User: The target is a chemotaxis protein.

Target sequence: MKTLPVEELRELLAAVSSHGDWHLLEIETDLQQTAFLLDEAIEKLGNSFMTVYAHLMEQQAAIQLLADAGKLQVEEVAQLQVFQDNIGQEVNKVVTGMQFQDMTNQLLQRTINRVHGLKMLLQELSSHQFPMSADDEKEEIRQFIRQLNQNFDQGSQHLTGSLRKSVSQQDMATGEIDLF

Starting nanobody, numbered sequentially like the target: QVQLVESGGGLVQPGGSLRLSCAASGSSFSVLATGWYRQAPGKQRELVAHIFSSGNIEYADSVKGRFTISRDNAKNTVYLQMNSLKPEDTAVYYCNENSFTRPTPSSRSWKLYDSWGQGTQVTVSS

This is the structural model for those sequences.
Amino acid sequence: MKTLPVEELRELLAAVSSHGDWHLLEIETDLQQTAFLLDEAIEKLGNSFMTVYAHLMEQQAAIQLLADAGKLQVEEVAQLQVFQDNIGQEVNKVVTGMQFQDMTNQLLQRTINRVHGLKMLLQELSSHQFPMSADDEKEEIRQFIRQLNQNFDQGSQHLTGSLRKSVSQQDMATGEIDLF
Amino acid sequence: QVQLVESGGGLVQPGGSLRLSCAASGSSFSVLATGWYRQAPGKQRELVAHIFSSGNIEYADSVKGRFTISRDNAKNTVYLQMNSLKPEDTAVYYCNENSFTRPTPSSRSWKLYDSWGQGTQVTVSS
Repeated sequence: MKTLPVEELRELLAAVSSHGDWHLLEIETDLQQTAFLLDEAIEKLGNSFMTVYAHLMEQQAAIQLLADAGKLQVEEVAQLQVFQDNIGQEVNKVVTGMQFQDMTNQLLQRTINRVHGLKMLLQELSSHQFPMSADDEKEEIRQFIRQLNQNFDQGSQHLTGSLRKSVSQQDMATGEIDLF
Repeated sequence: QVQLVESGGGLVQPGGSLRLSCAASGSSFSVLATGWYRQAPGKQRELVAHIFSSGNIEYADSVKGRFTISRDNAKNTVYLQMNSLKPEDTAVYYCNENSFTRPTPSSRSWKLYDSWGQGTQVTVSS
């Protein structure tokens, strides 16, 4: 009958938990920095787009005033209306593209939450103390593993459900402008 | 949601003056352009004046020299000073604002708005 090497299992568990916690901290930090950089880039792009759009509105108003004064031919007015409609369609596409910032941020936050949850479970694992008896330690290890698996299953189901819901939202990928 | 409230309309004799106000409410909006339009009975709505976020101003030829548009950023209010009014200026005057909202912690998307007031009547008659 083989004796369970409890001291070696404790040392392995502590090493895995310590290395895992360190790597998860680095991952969490990188994800937070990534979220910050994406928000900053999209903010700058949004500001630039709104400036361009404001200038296009100035141009549209000037054209309308020329048309109202009878200074444009009917064919010119019709062609300019086509250009204005086409620009409106492109505005839709840009606004939709900027809405991907919200989807990306949700994905990053979900991933950060998963990393944080896993860090917490590894910290539970590294802080657990086992009894001196080999038989008591075996059963306590089994119960701890069961609880750890339950915590992983609950956390994984919650985070997976949230991600699937976010990815399946078609209104953010359809090019609609949300004016209200 | 942007709400626009026009005021300052009324009855005035030819050659008189009125000042229209357009007050915008609804926090967190960035304004791209604010304008005044008018619609006489049986006619299409026409642009009267625009003031843009750049500070540029445009007027219809029919009102140049008589009307002045201005903006008070502290009050989120745009004014239309109408001088030397003519019977042809009789119309319902509408305020229009084009604006956007930036992402916030509670709303993570950019949105564009084209908002209109309910209109104020200006009547020029003897």

Advisor: All structures and binding outcomes here are computational predictions, and none has been measured.

User: What happens with F52->L, S54->V, P103->V and Y113->F in the binder?

Advisor: This variant comes out behind the starting design in the prediction. In CDR2, the original F52 rests against the target's M57, E58 and A61, while S54 hydrogen-bonds to that E58. Leucine offers less surface, and valine has no hydroxyl. The two CDR3 positions have no steady contact to lose. The variant has no reliable pose, so the CDR2 losses are only a plausible cause.

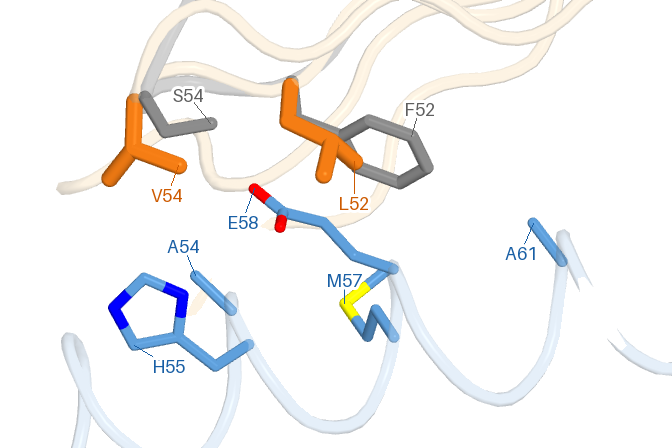
F52->L and S54->V overlaid on the starting pose near target M57, E58 and A61, with old side chains gray, new ones orange and target residues blue. Only one of the repeated predictions is pictured each time, with dashes for its possible hydrogen bonds; the text follows the consensus of the predictions, so the two can differ.

User: What about N56->H, R108->Q, S109->G and Y113->F?

Advisor: Predicted binding is weaker. In the starting binder, N56 hydrogen-bonds to target E58, S109 lies against target Q99, and R108 in CDR3 forms salt bridges with target D39 and D102. Neutral glutamine cannot make those bridges, which may matter on such an acidic patch, but the new contacts cannot be placed with confidence.

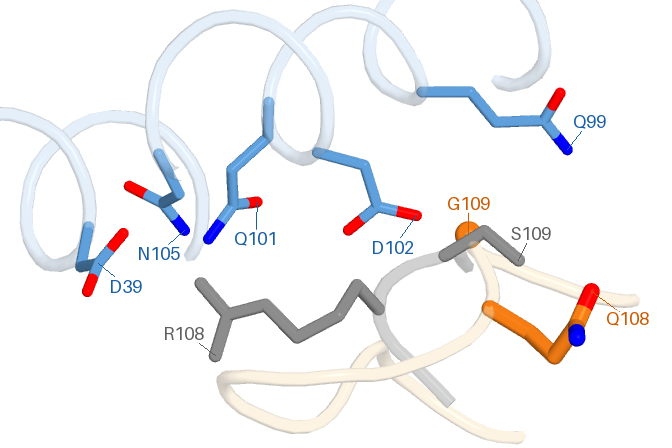
R108->Q and S109->G with target D39, Q99 and D102.

User: How do Y59->V and W110->S fare?

Advisor: They are predicted to weaken binding greatly. Binder Y59 only grazes target L65, whereas W110 in CDR3 spreads across the target's E43, G46, M50 and M98. A small, polar serine cannot cover that surface. Losing the indole is the likelier cause, though the mutations come together and yield no dependable pose.

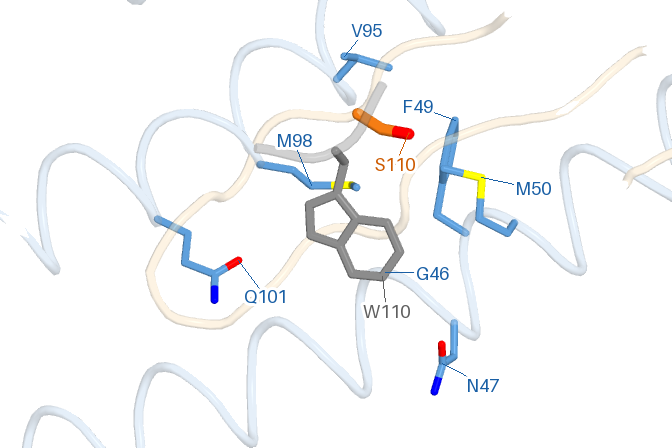
W110->S overlaid on the starting pose near target G46, M50 and M98.

User: And S54->H, R102->H, R108->Y and L112->M?

Advisor: The variant falls behind in the prediction. Binder R102 normally makes a salt bridge with target E43 and a hydrogen bond to target N47. Replacing it along with R108 takes positive charge away from the target's acidic patch. The S54 hydrogen bond and L112's fit against target M50, Y53 and V95 are also at stake, and an uncertain pose leaves these effects unresolved.

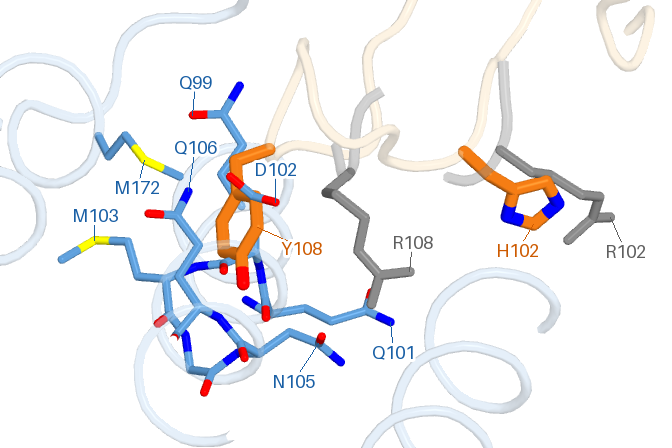
R108->Y and R102->H overlaid on the starting pose near target Q99, D102 and N105.

User: What do E58->V, R108->A, L112->Y and Y113->E do?

Advisor: Predicted binding is much weaker. The binder's own E58, in CDR2, sits against target A61 and A62 and hydrogen-bonds to the A62 backbone. Valine cannot keep that bond. In CDR3, alanine removes the R108 salt bridges, tyrosine puts a bulky ring where leucine fits, and glutamate adds negative charge. Any of these could contribute, as no trustworthy pose emerges.

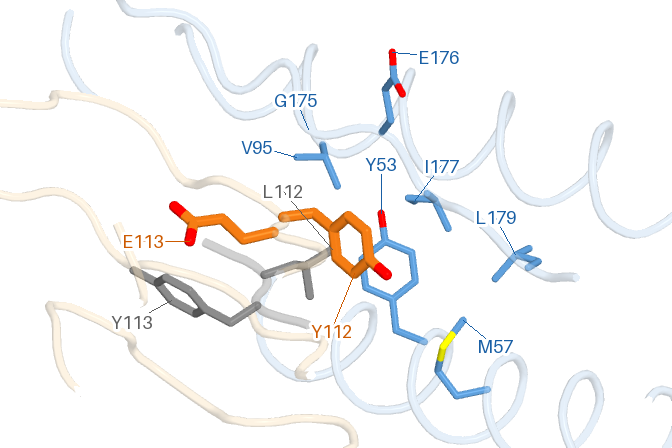
L112->Y and Y113->E with target Y53, M57 and V95.

User: What about S53->T with S54->V?

Advisor: This CDR2 pair is predicted to weaken binding. Binder S53 just brushes target A54, and S54 supplies a hydrogen bond to target E58 that valine cannot make. Both replacements are also beta-branched and might strain the turn, but the pose is too uncertain to tell.

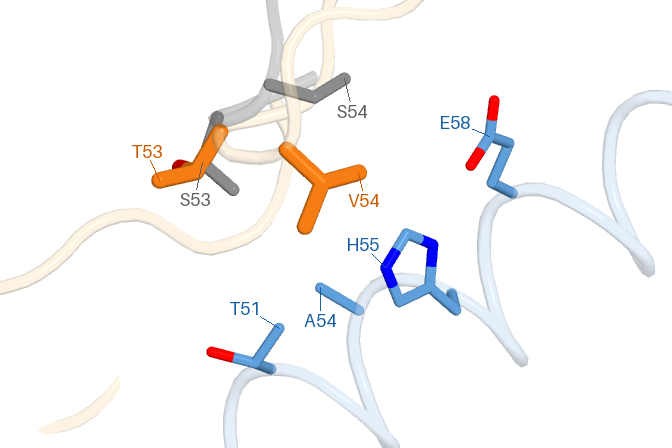
S54->V and S53->T with target A54, H55 and E58.

User: How about A33->G, F52->D, N56->Y and F100->Y?

Advisor: That combination comes out far behind in the prediction. Aspartate replaces the binder's F52 ring with a negative charge beside target E58, so repulsion is plausible. The mutations also replace N56, a hydrogen-bond partner of that glutamate, trim A33 near target M57, and add a hydroxyl to F100, which leans on target M50. Without a settled pose, none can be singled out.

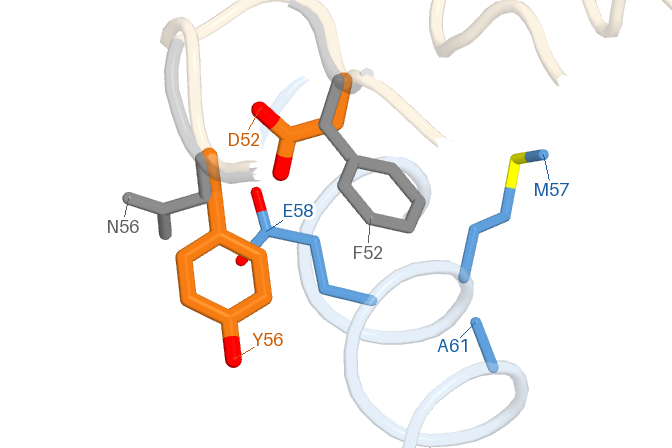
F52->D and N56->Y overlaid on the starting pose near target M57, E58 and A61.

User: And A33->R, F52->L, R102->K and K111->T?

Advisor: Predicted binding is weaker, so the starting design remains the running best. Binder A33 in CDR1 lightly touches target M57, where arginine may be too large. Leucine shrinks the F52 contact surface, and lysine keeps R102's charge with fewer ways to hydrogen-bond. K111 has no steady target partner. The model cannot place this variant reliably, so these explanations are tentative.

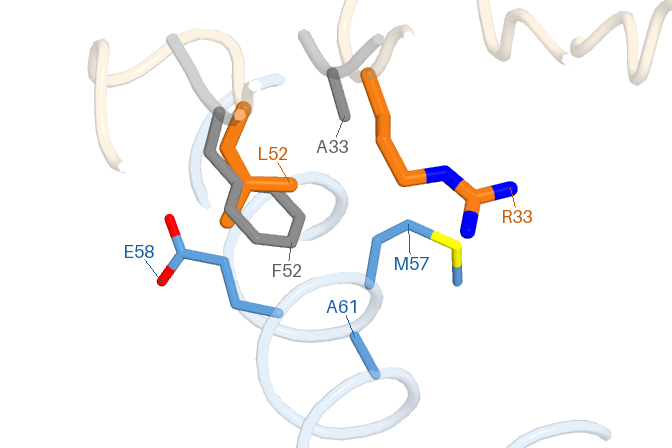
F52->L and A33->R with target M57, E58 and A61.

User: What comes of S54->N and P103->R?

Advisor: They come out behind in the prediction. Asparagine could in principle preserve binder S54's hydrogen bond to target E58, and P103 has no steady contact in the starting design. The new pose is unreliable, and the old contacts do not explain the loss.

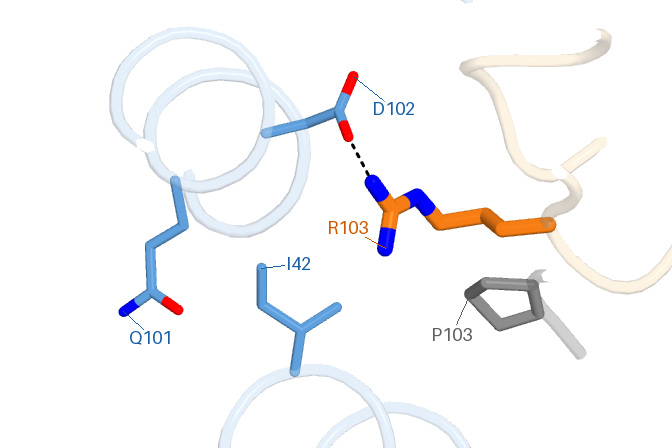
P103->R with target I42, Q101 and D102.

User: What about L32->V and E58->L?

Advisor: These are predicted to strengthen binding, and the variant becomes the running best. In CDR1, V32 keeps leucine's contacts with target Y53 and M57 and adds target A54. Binder L58 gives up the backbone hydrogen bond but still covers target A61 and A62, nonpolar residues that may suit leucine better than a charged group. In CDR3, R108 gains target Q106, W110 gains target Q99, and L112 trades target M50 for F49. Neither mutation can claim the gain alone.

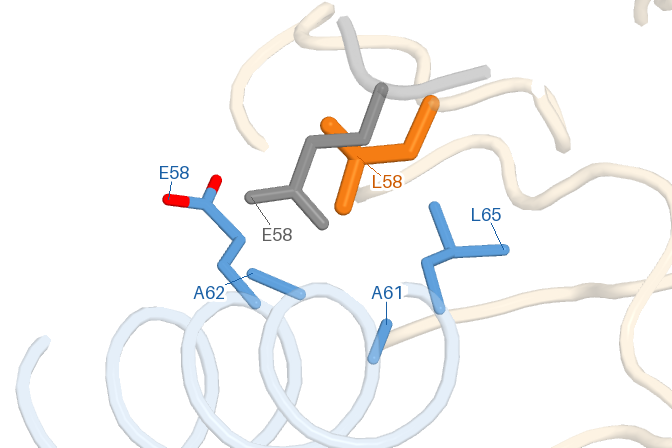
Binder E58->L with target E58, A61, A62 and L65.

User: On that design, what do F52->K, S106->G, S109->G and L112->I do?

Advisor: Predicted binding is stronger, making this the new running best. Binder K52 gives up the ring's contacts with target M57 and A61, but lies against A54, hydrogen-bonds to H55 and forms a salt bridge with E58. That charge pairing is a plausible source of the gain, though it is not isolated. Binder I112 keeps target F49 and Y53 while losing V95 and I177, and the glycines make little or no contact. Binder N98 also gains target Y53, and R108 leaves target Q106.

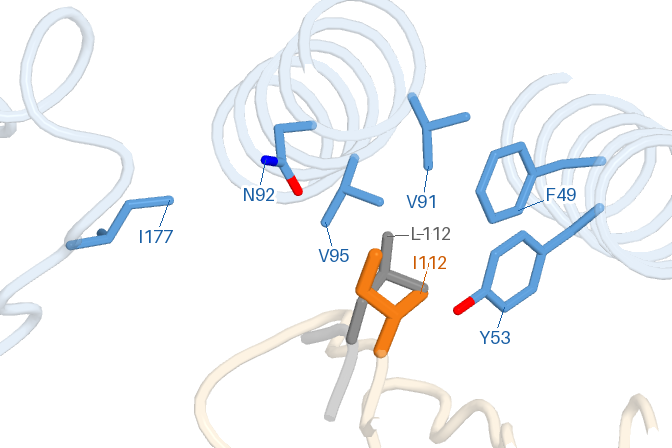
L112->I with target F49, Y53, V95 and I177.

User: How do I57->T, P103->L, T104->S and Y113->I fare?

Advisor: The variant comes out ahead in the prediction and is carried forward as the running best. Binder L103 rests on target T96 and Q99, where proline made no steady contact, while the other new side chains have no steady partner. The pose also shifts: binder F100 leaves target M98 for Y53 and V95, and S107 hydrogen-bonds to target D102. Binder R102 loses its bond to target N47, and W110 moves off target I42. The gain may reflect leucine's added surface, the reseated CDR3, or both.

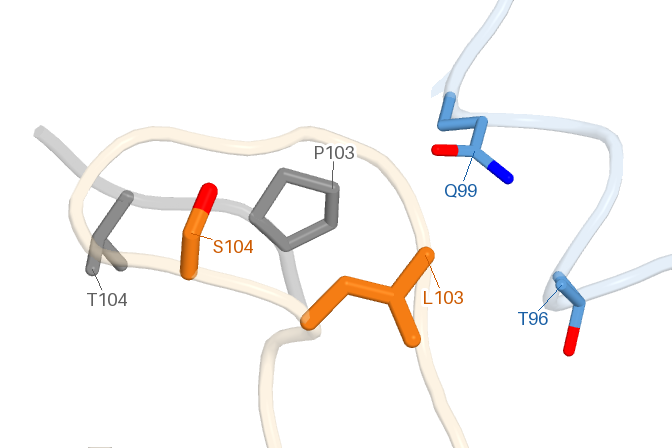
P103->L and T104->S with target T96 and Q99, the old binder overlaid on the new pose.

User: And L58->M, N98->I, F100->K and W110->V?

Advisor: Predicted binding is far weaker than for the running best. There, binder F100 nestles among target F49, M50, Y53 and V95, and W110 covers M50 and V95 while its backbone hydrogen-bonds to V95 and T96. Putting a charge into this hydrophobic patch and removing both rings probably costs the most. However, binder N98's contacts with target Y53 and M57 and L58's with A61 and A62 could also suffer, and no convincing pose is found.

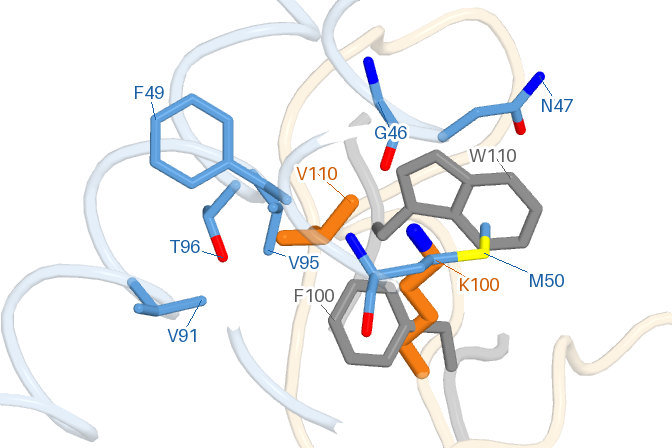
W110->V and F100->K overlaid on the running best's pose near target F49, M50, V95 and T96.

User: What about V32->T with K52->I?

Advisor: The pair is predicted to weaken binding. Binder T32 keeps valine's contacts with target Y53 and A54. I52 still touches target A54 and E58, but loses the salt bridge and the hydrogen bond to H55, suggesting that lysine's charged tip matters. Binder N56 picks up a hydrogen bond to target E58 and H50 gains target M57, while S30 and L103 lose their target contacts.

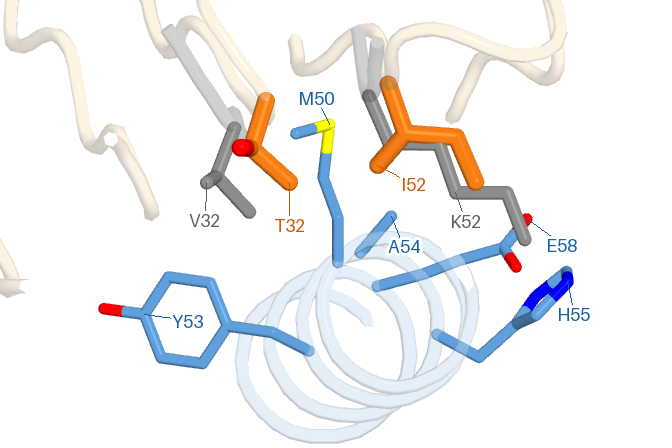
K52->I and V32->T with target Y53, A54, H55 and E58.

User: What happens with Y59->F, F100->Y, R102->A and L103->R?

Advisor: This variant lands far behind in the prediction. Binder Y100 keeps only target M50, losing F49, Y53 and V95, perhaps because its hydroxyl suits that greasy patch poorly. A102 forfeits the salt bridge to target E43. R103 hydrogen-bonds to target Q99 and touches E176 but leaves T96, and F59 skims target L65 just as tyrosine does. Binder W110 gains target G46 and M98, which apparently does not make up for the losses.

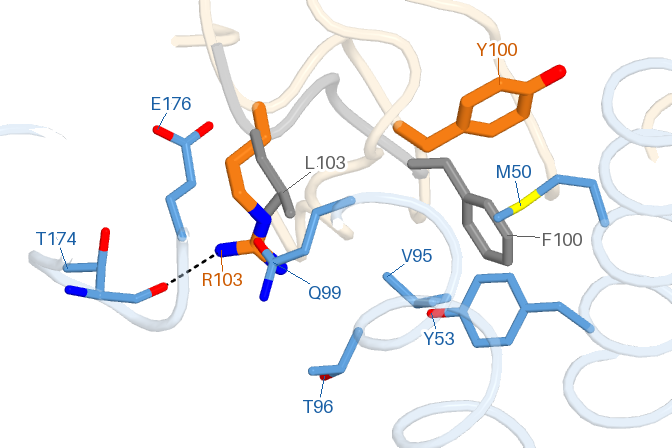
F100->Y and L103->R with target M50, Y53, V95, T96, Q99 and E176.

User: And S53->D with S107->D?

Advisor: Predicted binding is weaker, so the running best stays. Binder D53, like serine, only brushes target A54. D107 loses serine's hydrogen bond to target D102 and brings a like charge near it, a likely source of repulsion. The pose shifts too: binder F100 slides off target V95 toward G46 and M98, while S30 and A33 lose target M50 and M57.

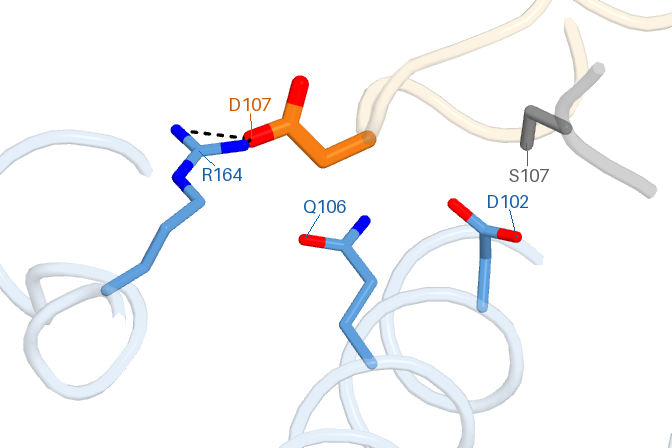
S107->D with target D102, Q106 and R164, the old binder overlaid on the new pose.

User: Which design is best overall?

Advisor: It is the one carrying L32->V, F52->K, I57->T, E58->L, P103->L, T104->S, S106->G, S109->G, L112->I and Y113->I. Its predicted binding is much stronger than the starting design's, and its interface is modelled with confidence.

Final sequence: QVQLVESGGGLVQPGGSLRLSCAASGSSFSVVATGWYRQAPGKQRELVAHIKSSGNTLYADSVKGRFTISRDNAKNTVYLQMNSLKPEDTAVYYCNENSFTRLSPGSRGWKIIDSWGQGTQVTVSS

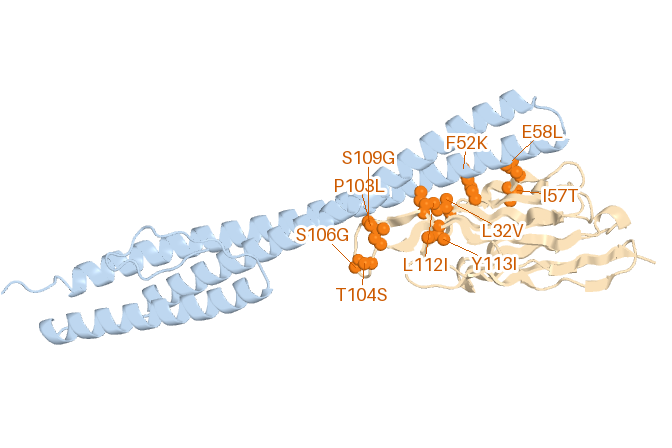
The whole final complex, with the target pale blue, the binder pale orange and side chains that differ from the start as orange spheres.

User: What does this target want from a binder?

Advisor: The predictions favor hydrophobic cover on its helices with matching charges alongside, although every inference comes from grouped mutations. Binder F100, W110 and I112 cover the patch around target F49, M50, Y53 and V95. Aliphatic side chains suit the surroundings: V32 on target Y53 and A54, L58 and framework L47 around target A61, and L103 on target T96 and Q99.

The target's acidic residues favor positive partners, with binder K52 at E58, R102 at E43, and R108 at D39 and E43. A small hydrogen-bond donor, binder S107, suits target D102.

The predictions argue against shrinking binder W110, adding charge or a hydroxyl at F100, removing the positive charges at 52, 102 or 108, and placing aspartate beside target E58 or D102.